Editing an antibody against a cold shock domain protein

The target is a cold shock domain-containing protein from Desulfovibrionaceae.

Target sequence: MRHEGEVSWFNERKGFGFITDDDGLELFVHYTEITRNGFQTLKPGERVSFEITDVERGPRAVDVRIPGEKTHGSFL

Starting antibody Fv, with each chain numbered sequentially: VH: QVQLQESGPGLVKPSQTLSLTCSFSGFSLSESFSRVGWIRQPSGKGLEWLAHIASRGKEVYNPSLKSRLTISKDTSKNQVSLKITSVTAADTAVYFCAHMRLSPYLKDYWGQGTLVTVSS VL: DIQMTQSTSSLSASVGDRVTITCRASQSVYDLLNWYQQKPGKAVKLLIYYDDLRQSGVPSRFSGSGSGTDYTLTISSLQQEDFATYFCQQLFDWPLTFGQGTKLEIK

Backbone model:
């Protein structure tokens, strides 16, 4: 199931950050889960779509995409 | 300046419900990415995270204590409350509230804590 | 639950010393680890977040390092105001568990 949210924080050197979904749930995101052309990074305030895993133990965002962007990253 | 102050009953008898209030200033829970949480420290022991509540009302609980915890907020009063049901001596601790932001470039702020003793 | 172990509960040192405090997680926490300073009668203060990022206003003598399960807080030249208890906390899995603390005392 796809969710939407906003990037709260992302550190390019560490390769991870946090997304807050529209219900206020805070989710860890690793750069390897970011699907976009070019550099796998996010900026605070960006709107993103994603799937959620590990809800009960500390939710993680996976398959993070910017709505409306076309990507080639899904084959890798 | 961000400030948080805990208030609680001081003494609670076993099996009763412990109620705590965090009153704060210098921020609002209506701000994006703001959350207020509760942490406790039993005497001579480490810190234990209990729960937090986010600006949009999402409640997150320590799973081992979830059945006994209720966190709530009153945004207009700048208050967050915690209830712990069915207390025992193991719930004797200093209770802290803390403001955390998702942007780690801003300081986290903790209250000074309030002691709650559970005693017959 | 992820257990956080600070193997040293108390450490004695002198002003000017280099001090290291260690924290070990029962499983990998992927740099999602904070360090806090606690002094009696004062609010707990965040020093280092996400392993090695220093919080605004924290003196540069405080630094963090580590990876996986092993993390270290270093104070490069101890000052009088640094005598306190130091806690680590993992932020990877709920519950967000803390180490037991290391009390740094005047020698």
């Amino acid at each position: 199931m796809r969710h939407e949210g906003e990037v709260s924080w992302f550190n390019e050197r560490k390769g991870f950050g946090f997304i807050t979904d529209d219900d206020g749930l805070e989710l860890f995101v690793h750069y390897t889960e970011i699907t976009r052309n070019g550099f796998q990074t996010l900026k605070p305030g960006e709107r993103v779509s994603f799937e959620i895993t590990d809800v009960e133990r500390g939710p993680r965002a996976v398959d993070v995409r910017i709505p409306g962007e076309k990507t080639h990253g899904s084959f890798l | 300046q961000v400030q948080l102050q805990e208030s609680g009953p001081g003494l609670v008898k076993p099996s009763q419900t412990l109620s705590l209030t965090c009153s704060f200033s210098g921020f609002s829970l209506s701000e994006s990415f703001s959350r207020v949480g509760w942490i406790r420290q039993p005497s001579g022991k480490g810190l234990e995270w209990l729960a937090h509540i986010a600006s949009r009302g999402k409640e997150v609980y320590n799973p081992s204590l979830k059945s006994r915890l209720t966190i709530s907020k009153d945004t207009s009063k700048n208050q967050v409350s915690l209830k712990i049901t069915s207390v025992t001596a193991a719930d004797t601790a200093v209770y802290f509230c803390a403001h955390m932001r998702l942007s780690p470039y801003l300081k986290d702020y903790w209250g000074q804590g309030t002691l709650v003793t559970v005693s017959s | 639950d992820i257990q956080m172990t600070q193997s040293t509960s108390s450490l004695s040192a002198s002003v000017g010393d280099r001090v290291t405090i260690t924290c070990r997680a029962s499983q990998s926490v992927y740099d999602l680890l904070n360090w806090y300073q606690q002094k009696p009668g004062k609010a707990v203060k965040l020093l280092i977040y996400y392993d090695d990022l220093r919080q605004s206003g924290v003196p540069s003598r405080f630094s963090g390092s580590g990876s996986g399960t092993d993390y270290t807080l270093t104070i490069s030249s101890l000052q009088q105001e640094d005598f306190a208890t130091y806690f680590c906390q993992q932020l990877f899995d709920w519950p967000l568990t803390f180490g037991q603390g290391t009390k740094l005392e005047i020698k």

Every structure and outcome here is a computed prediction, and none comes from measurement.

The first candidate carries light-chain F92E, in CDR-L3, and ranks worse than the starting design, which remains the baseline. The phenylalanine lies against target R60 and shares a backbone hydrogen bond with it. Glutamate might seem a natural partner for arginine, but the model cannot place the edited antibody with confidence. The ring's packing may be worth more here than a complementary charge.

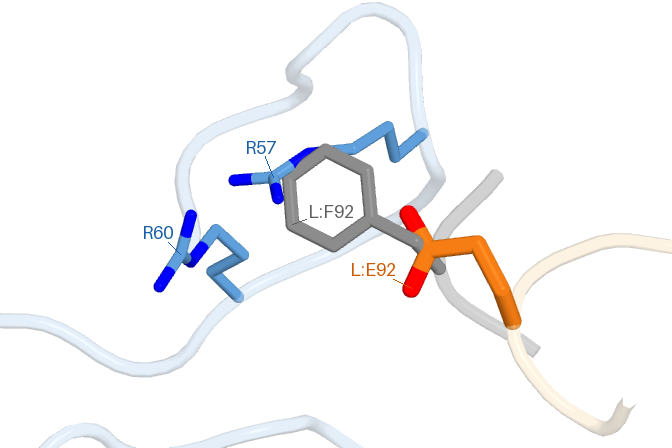
Light-chain F92E beside target R57 and R60, with the old side chain in gray, the new one in orange and target residues in blue. Each close-up shows one of several predicted models, with close polar atoms joined by dashes; the discussion ignores those that don't recur across predictions.

Next comes light-chain D31K, in CDR-L1, and the predicted effect is strongly negative. The aspartate rests against target K14 and forms a salt bridge with it, while the lysine version yields no reliable complex. A likely cause is repulsion, since the edit puts a positive charge right beside another.

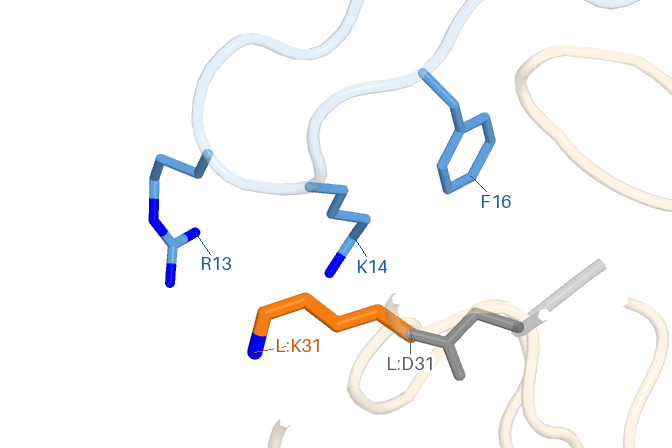
Light-chain D31K with target R13, K14 and F16.

Heavy-chain L102Y and Y105R, made together in CDR-H3, leave the ranking about level. The leucine touches target E26, and the larger tyrosine keeps that contact while also reaching target F18. Position 105 has no steady contact with either side chain. The pair brings no net gain despite the added aromatic contact, and it is not kept.

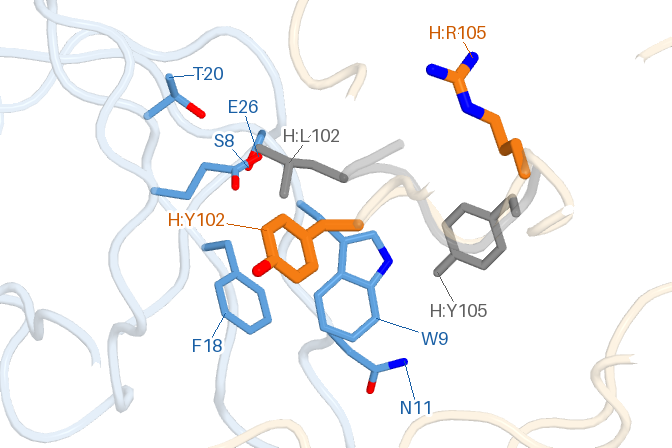
Heavy-chain L102Y and Y105R with target S8, W9, N11, F18, T20 and E26.

A candidate combining heavy-chain R35G in CDR-H1 with light-chain L32A in CDR-L1 scores far below the baseline. The arginine makes a salt bridge with target E26, and the leucine sits on an aromatic patch formed by target F16, F18 and F28. With both side chains cut back, no convincing binding mode emerges. Either loss could be responsible, as could the flexibility that glycine adds.

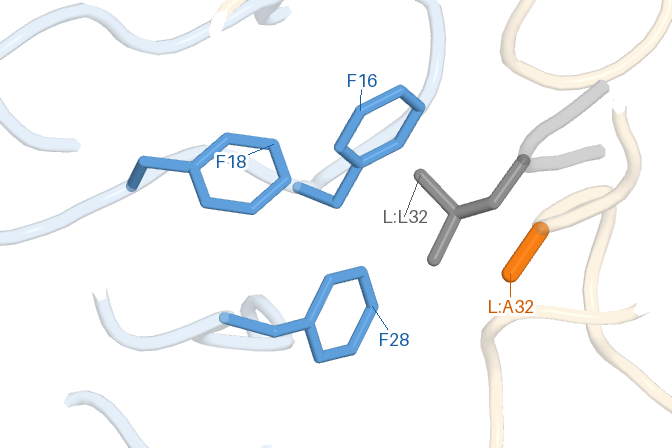
Light-chain L32A with target F16, F18 and F28.

With heavy-chain R35K alone, predicted affinity is essentially unchanged. Lysine preserves the salt bridge to target E26, though not the arginine's packing against it, and light-chain W94 picks up a contact with target L25. This suggests that positive charge matters more at heavy-chain 35 than the exact shape carrying it. The baseline keeps its arginine.

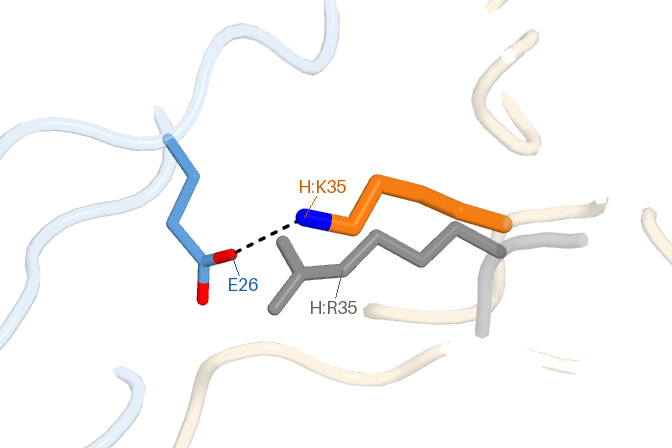
Heavy-chain R35K with target E26.

Light-chain L53D, in CDR-L2, ranks far better and becomes the new baseline. Where leucine only leans on target K14, aspartate forms salt bridges with both R13 and K14. It joins light-chain D52 in facing this basic loop, and the closer charge match plausibly explains the gain.

The rest of the interface shifts too. Heavy-chain F33 gains packing with target F18 and E26, plus a backbone hydrogen bond with E26. Heavy-chain K58 leaves target L25, heavy-chain L102 leaves target E26, and light-chain D31 gives up its salt bridge to target K14.

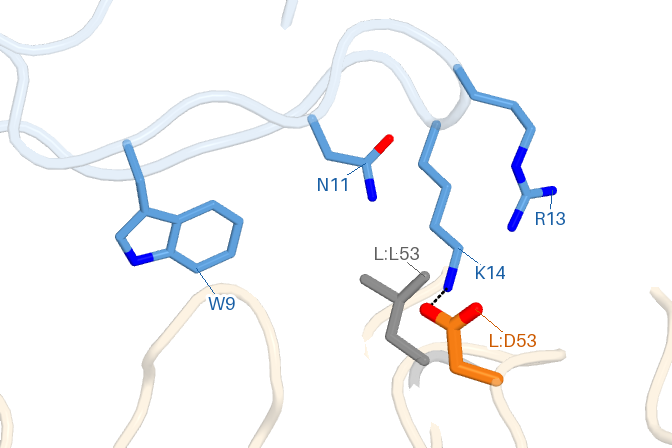
Light-chain L53D with target W9, N11, R13 and K14.

On this baseline, heavy-chain S103P in CDR-H3 makes the antibody much less likely to bind, by the model. The serine only grazes target W9, yet the proline version cannot be placed reliably. So faint a contact hardly explains the drop. Proline restricts the backbone and removes its amide hydrogen, so it may distort the loop.

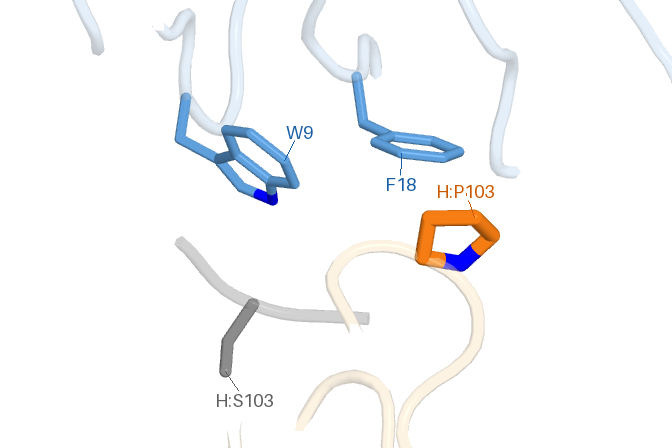
Heavy-chain S103P laid onto the earlier design's pose, with target W9 and F18.

Light-chain D52Q, in CDR-L2, has a large negative predicted effect. The aspartate pairs with target R13 and K14, and with glutamine the predicted complex becomes uncertain. Glutamine can make hydrogen bonds but has no charge, which suggests that the acid at light-chain 53 cannot serve this loop in its neighbor's place.

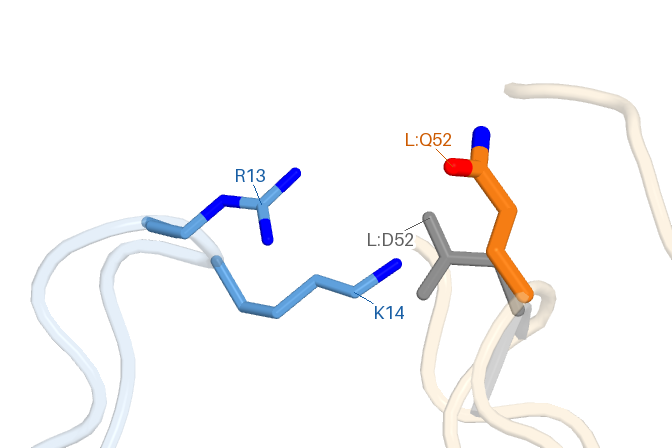
Light-chain D52Q with target R13 and K14.

The candidate with light-chain L32I scores below the baseline. Isoleucine still meets target F16 and F28, but light-chain W94 loses its backbone-to-backbone hydrogen bond with target R57 and its contact with P59. Meanwhile heavy-chain K58 reaches target V55, and heavy-chain K66 pairs with target E56. Branching closer to the backbone may nudge the antibody into a less favorable position.

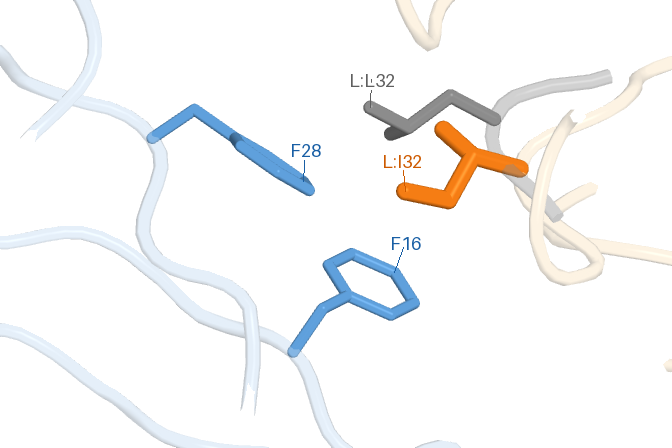
Light-chain L32I with target F16 and F28.

Heavy-chain Y105R returns on its own, and predicted affinity is higher, so it joins light-chain L53D in the baseline. Neither tyrosine nor arginine holds a steady contact with the target, and elsewhere heavy-chain R56 loses a hydrogen bond to the backbone of target D23. The contacts do not explain this improvement.

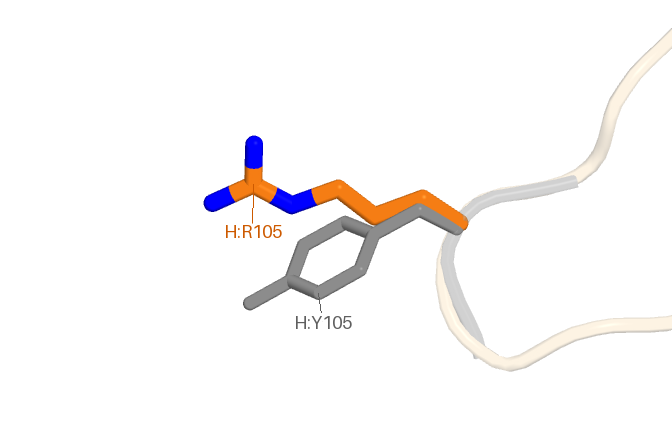
Heavy-chain Y105R, with no target residue close enough to be drawn.

Heavy-chain S103P is tried again, now with arginine two positions along, and ranks far worse. As before, the serine just brushes target W9, and proline leaves the model without a trustworthy arrangement. The repeat supports the idea that CDR-H3 needs a backbone shape that proline disturbs.

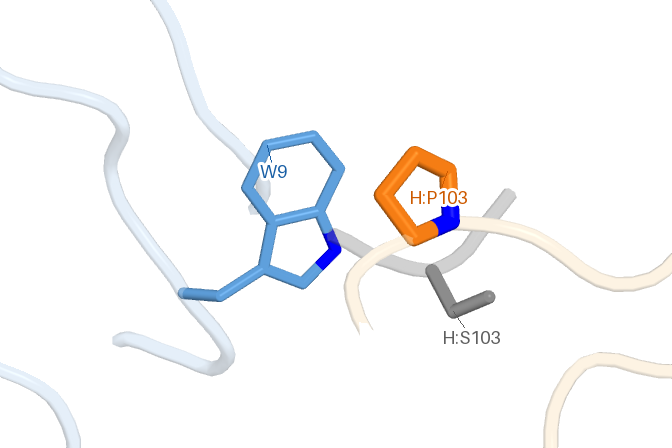
Heavy-chain S103P laid onto the earlier design's pose, with target W9.

Light-chain F92E also gets a second outing, and its predicted affinity is much lower. In this baseline the phenylalanine contacts target F28 as well as R60, and still has its backbone hydrogen bond with R60. The glutamate version finds no dependable fit. A charged side chain is probably a poor substitute for a ring that lies against both an aromatic residue and an arginine.

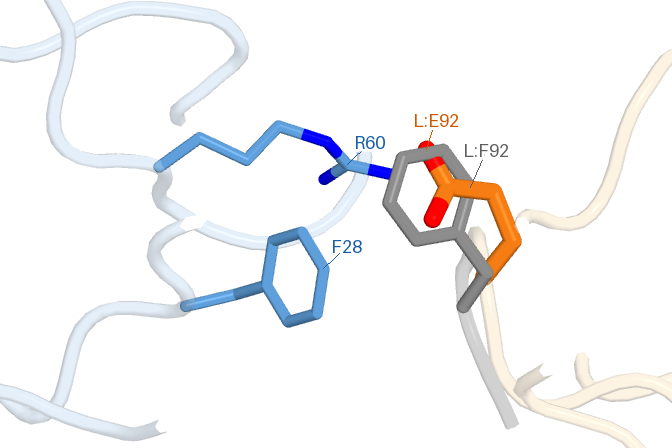
Light-chain F92E laid onto the earlier design's pose, with target F28 and R60.

Light-chain L32V scores far below the baseline. Valine touches target F16 and F28 just as leucine does, so the contact partners alone do not account for the fall. Valine branches early like isoleucine and is also smaller, which suggests that leucine's reach and shape fit this aromatic surface better than either.

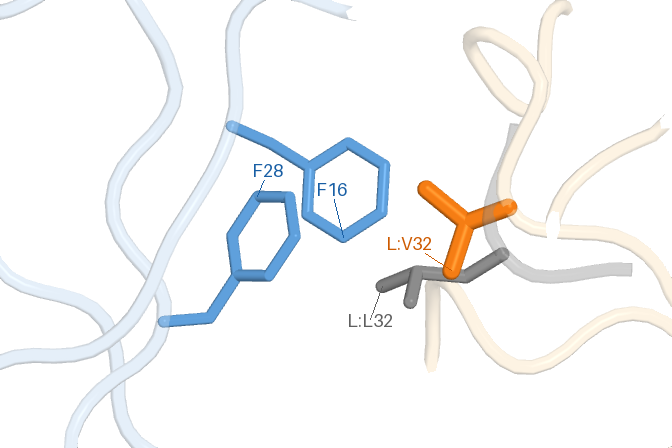
Light-chain L32V with target F16 and F28.

For light-chain L91S, in CDR-L3, the predicted effect is negative. Neither side chain makes lasting contact with the target, so any explanation is indirect. The leucine may help support the loop that presents light-chain F92, D93 and W94, a job a small polar residue could do less well.

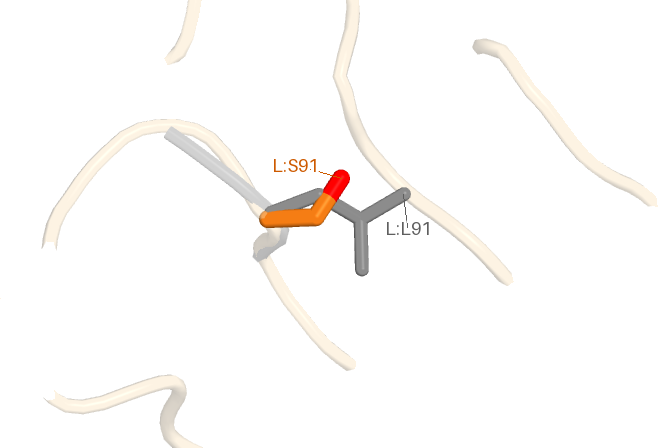
Light-chain L91S, with no target residue close enough to be drawn.

A candidate bearing heavy-chain R56N, in CDR-H2, is far less likely to bind, by the model. Arginine lies against target G24, whereas the asparagine version has no well-defined position on the target. Target D22, D23 and E26 make this stretch acidic, so the loss of positive charge may matter along with the loss of reach.

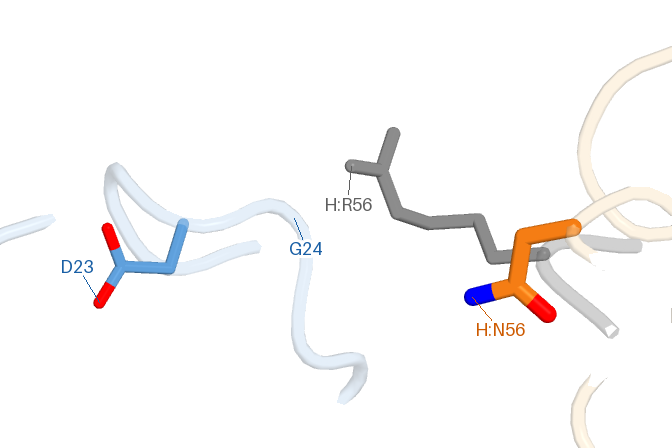
Heavy-chain R56N laid onto the earlier design's pose, with target D23 and G24.

Heavy-chain S103P and light-chain L32V together rank far worse. In the baseline, the serine skims target W9 and the leucine covers target F16 and F28. With both replaced, the model settles on no credible complex. Each edit is strongly unfavorable alone, and there is no sign that one compensates for the other.

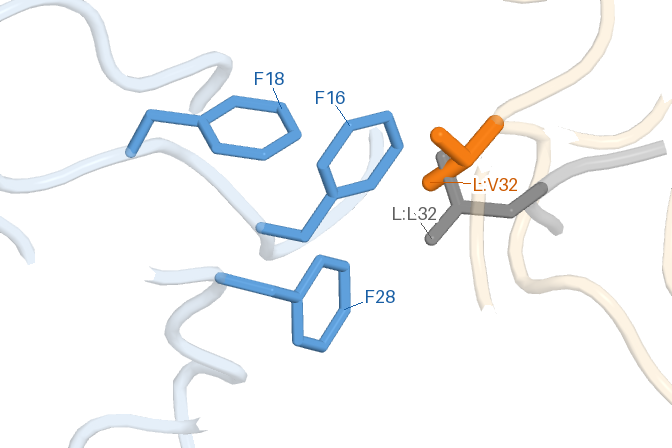
Light-chain L32V with target F16, F18 and F28.

Heavy-chain L102Y paired with light-chain D31L scores above the baseline, and both edits are kept. The tyrosine retains what leucine has in this baseline, a backbone hydrogen bond with target W9 and packing against F18. Light-chain D31 by now only grazes target K14 and F16, while its replacement settles against K14 and light-chain Y50 loses its packing there. Leucine may suit the hydrocarbon stem of that lysine, whose charge is already met by light-chain D52 and D53. Neither edit is tested alone, so neither can take the credit.

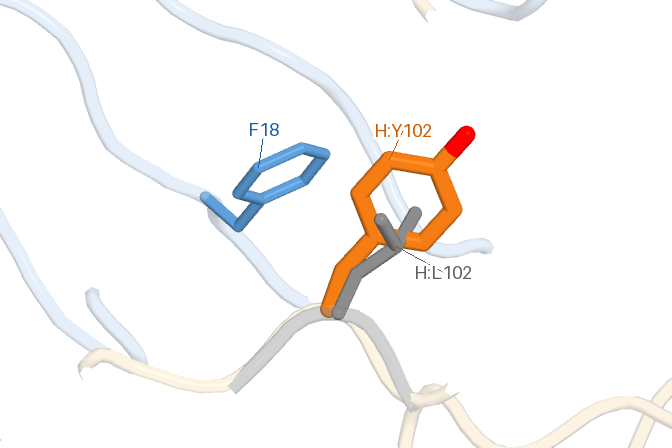
Heavy-chain L102Y with target F18.

The best design overall carries light-chain D31L and L53D with heavy-chain L102Y and Y105R. It ranks far better than the start, and its interface is predicted with confidence.

Final sequence: VH: QVQLQESGPGLVKPSQTLSLTCSFSGFSLSESFSRVGWIRQPSGKGLEWLAHIASRGKEVYNPSLKSRLTISKDTSKNQVSLKITSVTAADTAVYFCAHMRYSPRLKDYWGQGTLVTVSS VL: DIQMTQSTSSLSASVGDRVTITCRASQSVYLLLNWYQQKPGKAVKLLIYYDDDRQSGVPSRFSGSGSGTDYTLTISSLQQEDFATYFCQQLFDWPLTFGQGTKLEIK

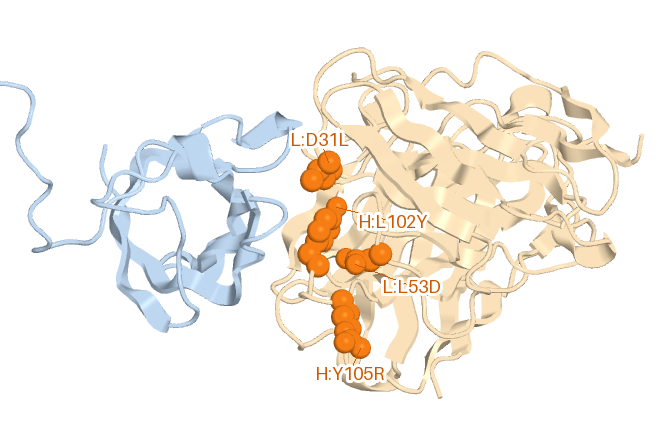
The whole final complex, with the target in pale blue, the antibody in pale orange and side chains that differ from the start as orange spheres.

Against this target, the predictions favor matched charges around a hydrophobic center. The basic loop at target R13 and K14 is best met by acids at both light-chain 52 and 53, with aspartate at 53 giving the clearest gain. Nearby, light-chain 31 accepts aspartate or, in the final combination, leucine. The target's acidic stretch calls for the opposite charge: arginine or lysine at heavy-chain 35 for target E26, and arginine at heavy-chain 56 beside target G24.

On the target's aromatic face, formed by W9, F16, F18 and F28, the predictions favor leucine at light-chain 32 and phenylalanine at light-chain 92. Light-chain Y30 and Y50 and heavy-chain F33, Y102 and P104 complete that cover in the final model. Light-chain D93 pairs with target R60, and light-chain W94 lies along target E56 to P59, though neither is tested by an edit. Away from direct contact, arginine is preferred to tyrosine at heavy-chain 105, and leucine to serine at light-chain 91.

The edits to avoid, by these predictions, are lysine at light-chain 31, loss of the charge at light-chain 52 or heavy-chain 56, glutamate at light-chain 92, and proline at heavy-chain 103. At light-chain 32, even isoleucine and valine lower predicted affinity, so shape appears to count there as well as hydrophobicity.